The target is a DUF4267 domain-containing protein from Actinomycetes. Its site is a mostly helical stretch where a tryptophan and a few aliphatic side chains lie among several basic residues.

Target sequence: MEKEQARQLAETVAWGRIAIGVTALVAPTLPLRPWVGRDFAWQPRAKLLARSLGARDLALGIGVILALRHDGPVRGWVEGSGVADAGDCLSTLLAFGKLPKSGRWLVLLSAAGAAAAARIAAPAVD

Starting nanobody, numbered sequentially: QVQLQESGGGLVQAGGSLRLSCAASGNPISTYAMGWYRQAPGKEREFVAAIYWDGDTAYADSVKGRFTISRDNAKNTVYLQMNSLKPEDTAVYYCASDYNDYWGQGTQVTVSS

Predicted structure:
Amino acid sequence: MEKEQARQLAETVAWGRIAIGVTALVAPTLPLRPWVGRDFAWQPRAKLLARSLGARDLALGIGVILALRHDGPVRGWVEGSGVADAGDCLSTLLAFGKLPKSGRWLVLLSAAGAAAAARIAAPAVD
Amino acid sequence: QVQLQESGGGLVQAGGSLRLSCAASGNPISTYAMGWYRQAPGKEREFVAAIYWDGDTAYADSVKGRFTISRDNAKNTVYLQMNSLKPEDTAVYYCASDYNDYWGQGTQVTVSS
């Protein structure tokens, strides 16, 4: 993958991660409903964890954007984002049978796609 | 900013019904999720029912089949219809939005046996 293409992919994924992070901070039941179910999403402890995960995604996404804008090293931020996405995949797989039937696939495929994008882009972003 | 005002609480005999209302001001309720929690004396606040912006609903197991949440987007108001009330339903009921975890002042529901 060419450097320009890798940087564009990393930026696109980072903006998506920022959007998800902000959404989880402001309206945590929105990302929670497809992932953990409509009833559990309203539990105060579930909201707490969703906001914490949102802060994680926001920090990772902002890290990529700032590195790109200031010509700093981008690779570490992209790889860190990929690790987080792989962790989300693993967590979803470990609970797979207890998650909402369509939402579990949505989250699994989205997280796997983002992790794959990080794997492909990271060697070429710098 | 969202401001929430609950109403419709009161004293009712077991087996009776009440309808709670939550009038929201500010942003349209069609853009976020709204819900109800309750807190009995000496107990932790617990989830009761919620309605999402797309009309999907959620209920605690203890109220399924007896309580119905609904909304009127034109009046910017969410309702909780409580049927077949039990003494165990006695609590302060709070309206809440998913947005910023904002809470109303609460309305007392008392179910006598």

All structures and effects on binding described here are computed by a model, not measured.

At the start, binder A33, Y37, F47, A50, Y52 and D98 surround target W42. CDR2 meets target R33, R38 and D39, while CDR3 reaches target V26, A27, T29 and K47. Each candidate is built from the best design so far, called the reference, and compared with it.

## Candidate 1: all three CDRs

The edits are M to I at position 34, W to Y at position 53 and N to Y at position 100. M34 grazes target W42, W53 lies against target L30 and R33, and N100 makes a backbone hydrogen bond to target V26.

This candidate is predicted to bind better and becomes the reference. I34 stays marginal, Y53 touches only L30, and Y100 keeps the backbone bond. These contacts do not single out a cause.

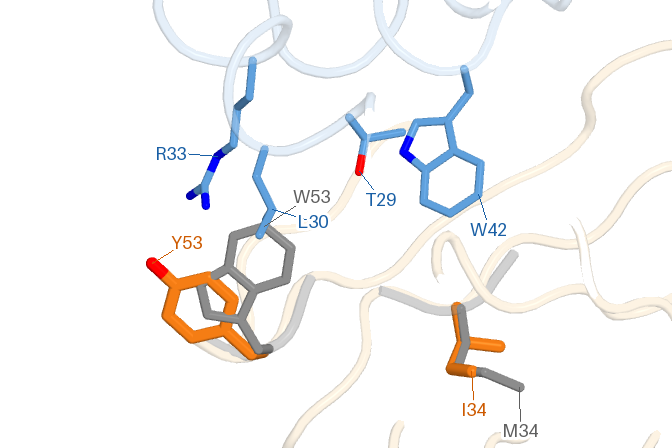
W to Y at position 53 and M to I at position 34 (old gray, new orange), with target L30, R33 and W42 (blue). Here and below, any dashes link polar atoms that lie close in one sampled model; the discussion ignores those that don't recur across predictions.

## Candidate 2: position 99

In CDR3, Y to A at position 99 removes a ring resting on target V26. Predicted binding is essentially unchanged, and the reference stays. A99 only brushes target V26 and R51, suggesting that the ring brings little net benefit.

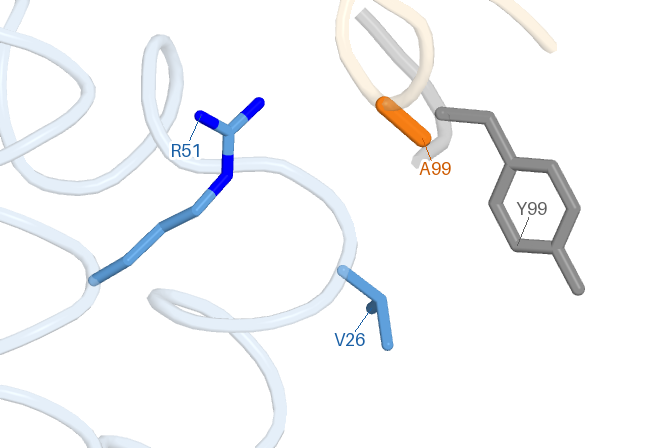
Y to A at position 99, near target V26 and R51.

## Candidate 3: positions 52, 56 and 98

This candidate combines Y to I at position 52, D to N at position 56 and D to R at position 98. Y52 lies against target R33, R38 and W42, hydrogen bonding to W42 and the R38 backbone. D56 forms salt bridges with both arginines, and D98 touches target A27 and hydrogen bonds to T29.

By the model, it is far less likely to bind. No reliable pose emerges, plausibly because the edits remove Y52's hydrogen bonds and two negative charges facing a basic site.

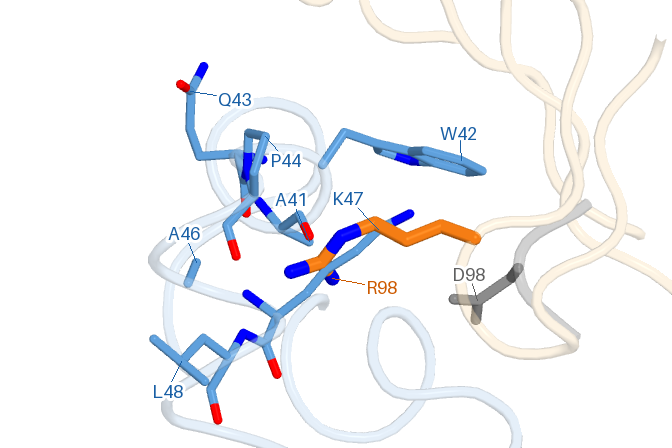
D to R at position 98, overlaid on the reference pose near target W42 and K47.

## Candidate 4: positions 52, 98 and 99

Here the edits are Y to H at position 52, D to T at position 98 and Y to F at position 99. Y52 spans target R33, R38 and W42, D98 bonds to target T29, and Y99 touches target V26.

The set is predicted to destabilize the complex greatly, leaving its geometry uncertain. Since position 99 tolerates alanine, the likelier causes are histidine's shorter reach and the lost carboxylate.

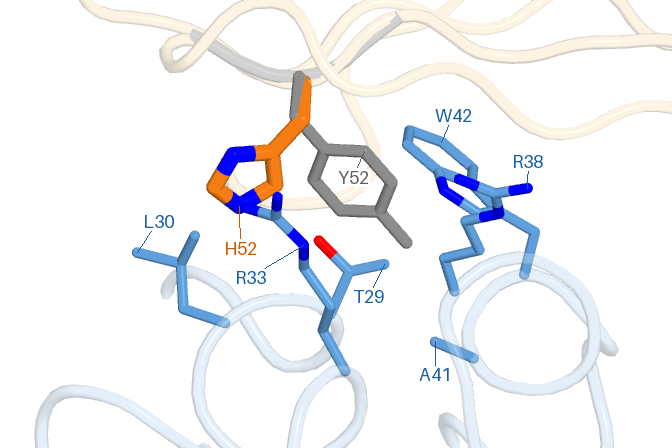
Y to H at position 52, overlaid on the reference pose near target R33, R38 and W42.

## Candidate 5: position 50

A to M at position 50 lengthens a CDR2 side chain that sits against target W42. The candidate is predicted to bind much worse, and the model cannot place it reliably. Methionine probably fills space that the target's indole ring needs.

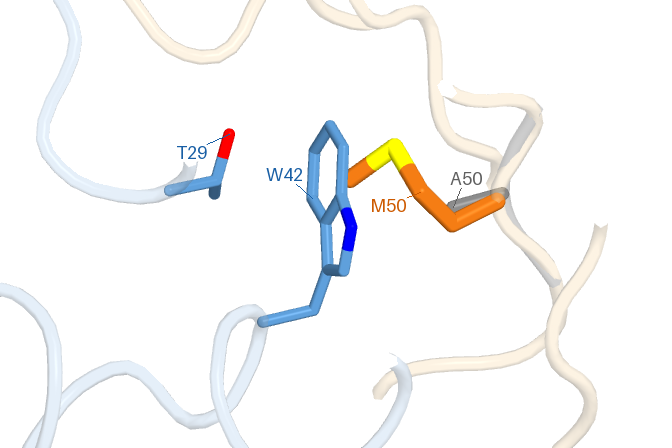
A to M at position 50, overlaid on the reference pose near target T29 and W42.

## Candidate 6: positions 52, 54 and 56

CDR2 receives Y to E at position 52, D to Y at position 54 and D to Q at position 56. All three original residues contact target R33, the aspartates through salt bridges, and Y52 and D56 also engage target R38.

Binding becomes far less likely by the model, with no dependable pose. The new glutamate apparently cannot make up for losing both aspartates and the ring at 52.

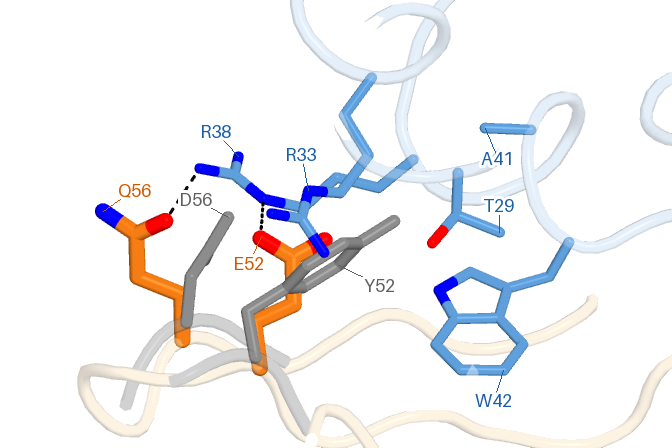
Y to E at position 52 and D to Q at position 56, near target R33, R38 and W42.

## Candidate 7: position 35

G to I at position 35 adds a branched side chain where CDR1 just skims target W42. This edit is predicted to destabilize the complex severely. The pose is unresolved, but glycine may be what leaves room for the tryptophan.

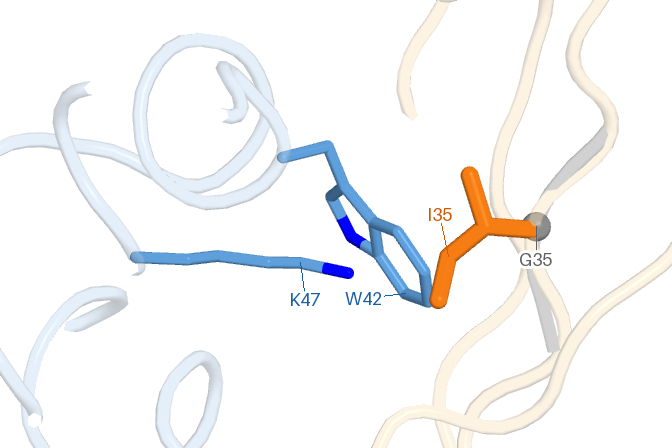
G to I at position 35, overlaid on the reference pose near target W42 and K47.

## Candidate 8: positions 35, 54 and 99

The edits are G to S at position 35, beside target W42; D to R at position 54, which pairs with target R33; and Y to K at position 99, against target V26.

Predicted binding is far worse, with no settled arrangement. Repulsion between the new arginine and target R33 is plausible, though the serine and lysine may contribute.

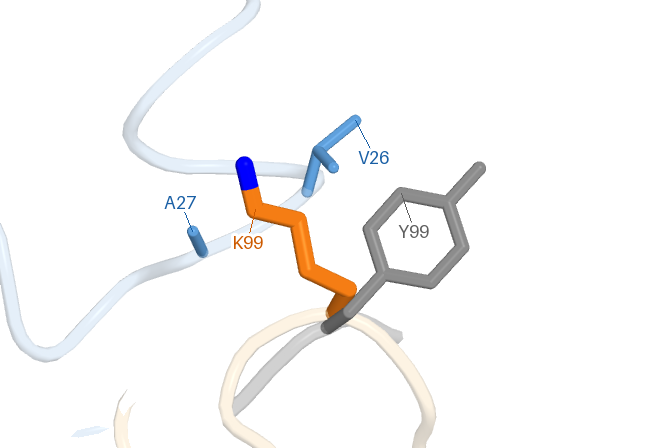
Y to K at position 99, overlaid on the reference pose near target V26 and A27.

## Candidate 9: positions 53, 96 and 99

Y to W at position 53 comes with A to V at position 96 and Y to N at position 99. The old residues touch target L30, W42 (faintly) and V26, respectively.

The model rates this candidate less likely to bind. W53 and V96 keep similar contacts, while N99 trades V26 for a hydrogen bond to target R51. Undoing the earlier edit at 53 or adding bulk near W42 could matter, but the contacts leave this open.

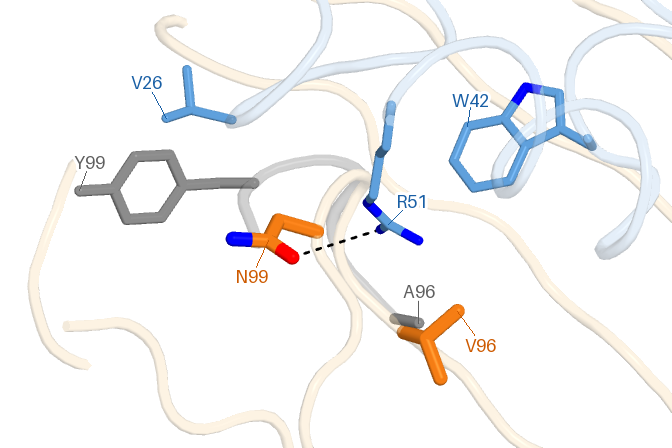
Y to N at position 99 and A to V at position 96, near target V26, W42 and R51.

## Candidate 10: position 58

A to M at position 58 changes a CDR2 residue tucked against target R38 and D39. Much worse binding is predicted, without a trustworthy pose. Binder residues 57 and 59 hydrogen bond to the same target pair through their backbones, so a long side chain may prevent that close approach.

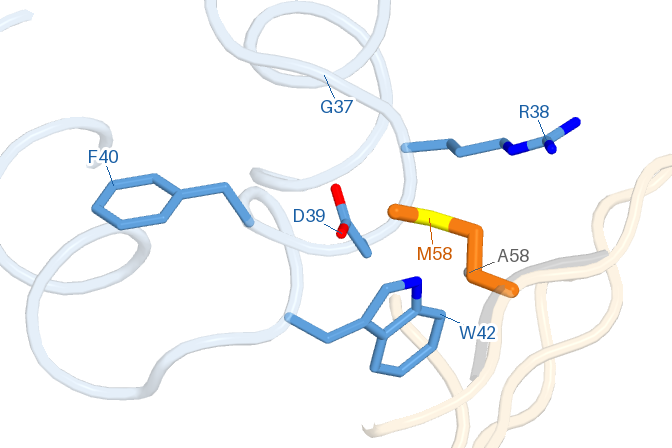
A to M at position 58, overlaid on the reference pose near target R38 and D39.

## Candidate 11: position 99

Y to L at position 99 puts an aliphatic side chain in place of the ring on target V26. The edit is predicted to stabilize the complex greatly, and this candidate becomes the reference.

L99 only lightly contacts target V26 and A27, and binder Y37 loses its hydrogen bond to target K47. Leucine may suit this nonpolar edge better than bulky tyrosine or tiny alanine, but the contacts do not explain so large a gain.

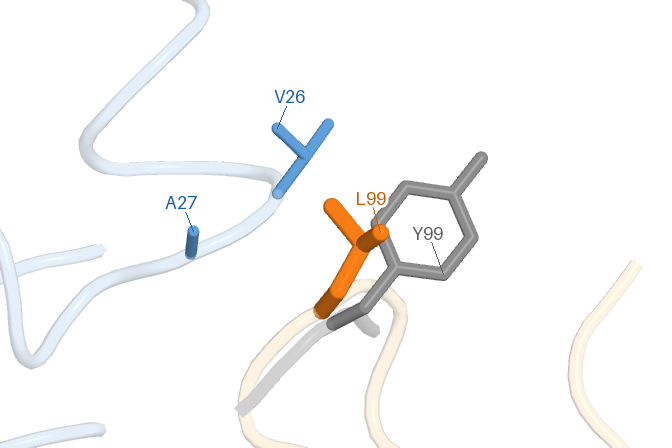
Y to L at position 99, near target V26 and A27.

## Candidate 12: three alanines

The edits are A to Q at position 33, A to I at position 50 and A to Y at position 58. The first two alanines touch target W42, and the third touches target R38 and D39.

This candidate is far less likely to bind, by the model, and has no clear placement. Crowding would fit the single edits at 50 and 58.

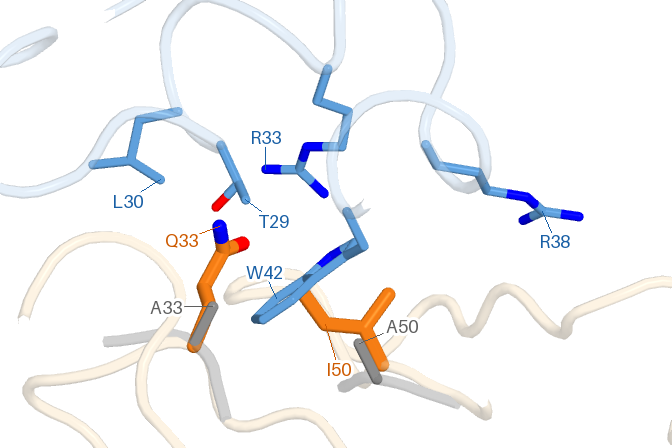
A to Q at position 33 and A to I at position 50, overlaid on the reference pose near target L30 and W42.

## Candidate 13: positions 53, 54 and 96

Y to K at position 53 joins D to F at position 54 and A to W at position 96. Y53 rests on target L30, D54 pairs with target R33, and A96 grazes target W42.

Together they are predicted to destabilize the complex sharply, and the new contacts are uncertain. A less favorable charge near R33 and bulk near W42 are both possible causes.

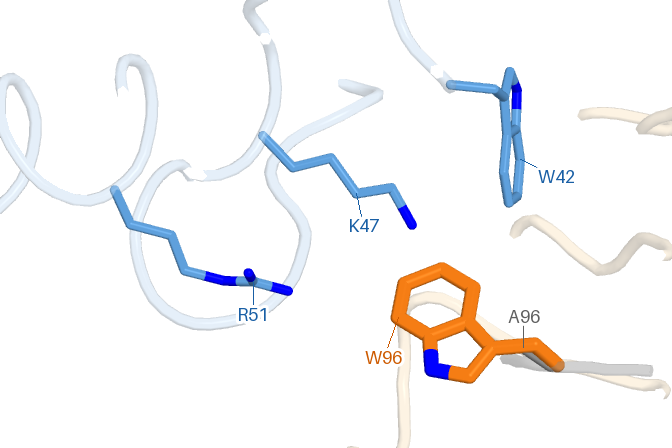
A to W at position 96, overlaid on the reference pose near target W42, K47 and R51.

## Candidate 14: positions 50, 52 and 59

CDR2 takes A to V at position 50, Y to R at position 52 and Y to K at position 59. A50 and Y52 flank target W42, and the Y59 backbone bonds to target D39.

The model predicts far worse binding and finds no firm pose. Arginine may be repelled by target R33 and R38, while valine may crowd W42.

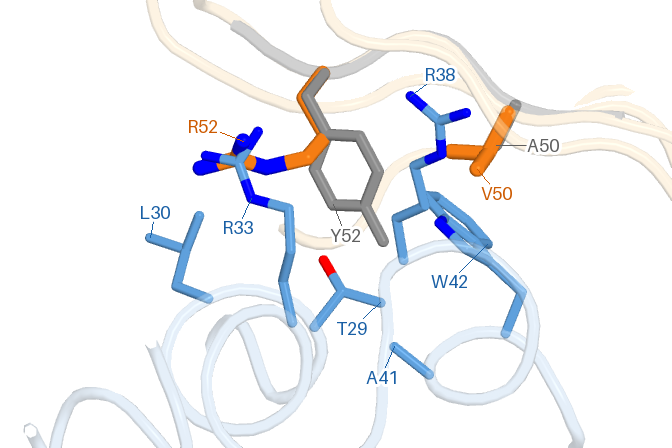
Y to R at position 52 and A to V at position 50, overlaid on the reference pose near target R33, R38 and W42.

## Candidate 15: position 33

A to L at position 33 enlarges a CDR1 residue touching target W42. The candidate is predicted to bind much worse.

L33 keeps W42 and also reaches target L30, and binder Y37 regains its bond to target K47. However, binder Y100 loses its packing and backbone bond with target V26, and binder A58 loses target R38. The added bulk seems to gain local contact while unsettling the wider fit.

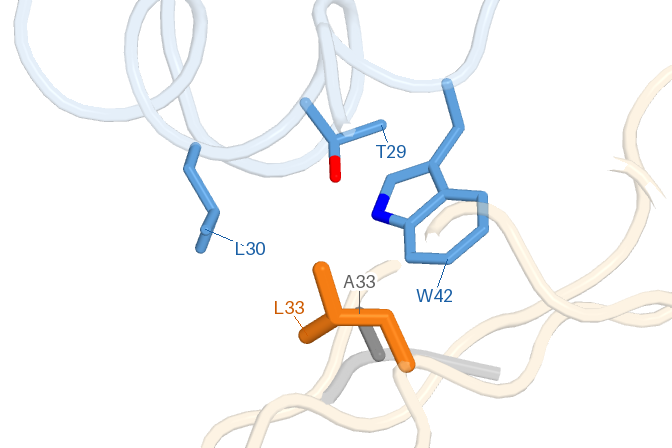
A to L at position 33, near target L30 and W42.

## Candidate 16: positions 33, 57 and 59

The edits are A to S at position 33, T to L at position 57 and Y to A at position 59. A33 touches target W42, while T57 and Y59 bond through their backbones to target R38 and D39.

By the model, this candidate is more likely to bind, and it becomes the reference. All three contacts persist, though binder A58 loses target R38. Serine is probably small enough to fit, and backbone bonds can survive side-chain changes, but the source of the gain is unclear.

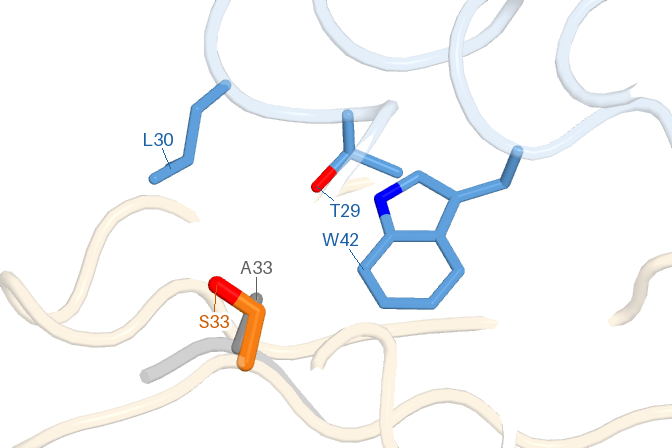
A to S at position 33, near target T29, L30 and W42.

## Candidate 17: positions 34, 59 and 101

I to M at position 34 accompanies A to K at position 59 and D to W at position 101. I34 skims target W42, the A59 backbone bonds to target D39, and D101 now forms a salt bridge with target R51.

The combination is predicted to destabilize the complex greatly. M34 stays marginal, K59 makes no lasting contact, and W101 settles on target W42, Q43 and P44 as the pose shifts. Binder Y37 trades its W42 backbone bond and P44 contact for a bond to Q43, and binder E44 loses its salt bridge to target R45. The new tryptophan may be displacing Y37.

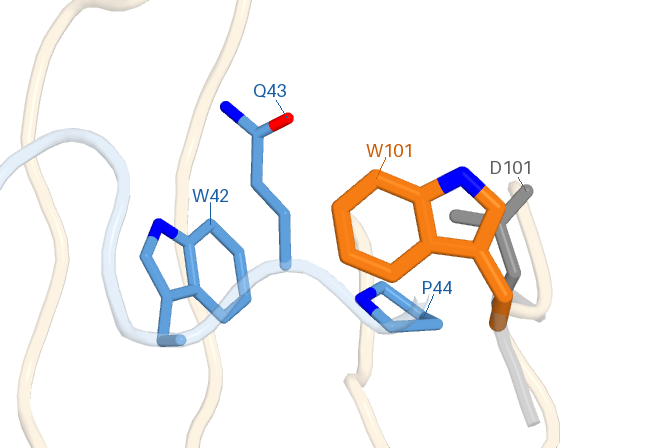
D to W at position 101, with the reference overlaid on the new pose near target W42, Q43 and P44.

## What the target wants

The best design is candidate 16, which also carries the edits of candidates 1 and 11 and is predicted to bind far better than the start.

Final sequence: QVQLQESGGGLVQAGGSLRLSCAASGNPISTYSIGWYRQAPGKEREFVAAIYYDGDLAAADSVKGRFTISRDNAKNTVYLQMNSLKPEDTAVYYCASDLYDYWGQGTQVTVSS

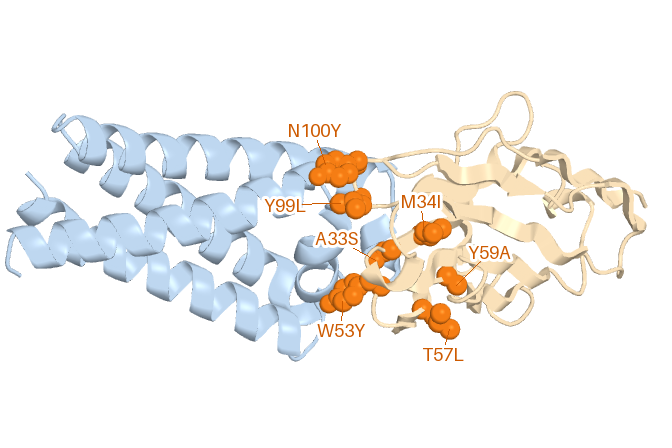
The final complex, with the target pale blue, the binder pale orange and side chains differing from the start as orange spheres.

The predictions favor a roomy pocket for target W42, with aromatic walls at binder positions 37, 47 and 52, glycine at 35, alanine at 50, and alanine or serine at 33. They also favor keeping binder D54 and D56 against target R33 and R38, D98 against target T29 and K47, and D101 against target R51, although these acids and Y52 change only in combinations.

Binder positions 57, 59 and 100 hydrogen bond through the backbone and accept some side-chain variation, while leucine is the best residue tried at 99. The predictions argue against bulk at 33, 35, 50 or 58 and, more tentatively, against positive charge facing the target's basic residues.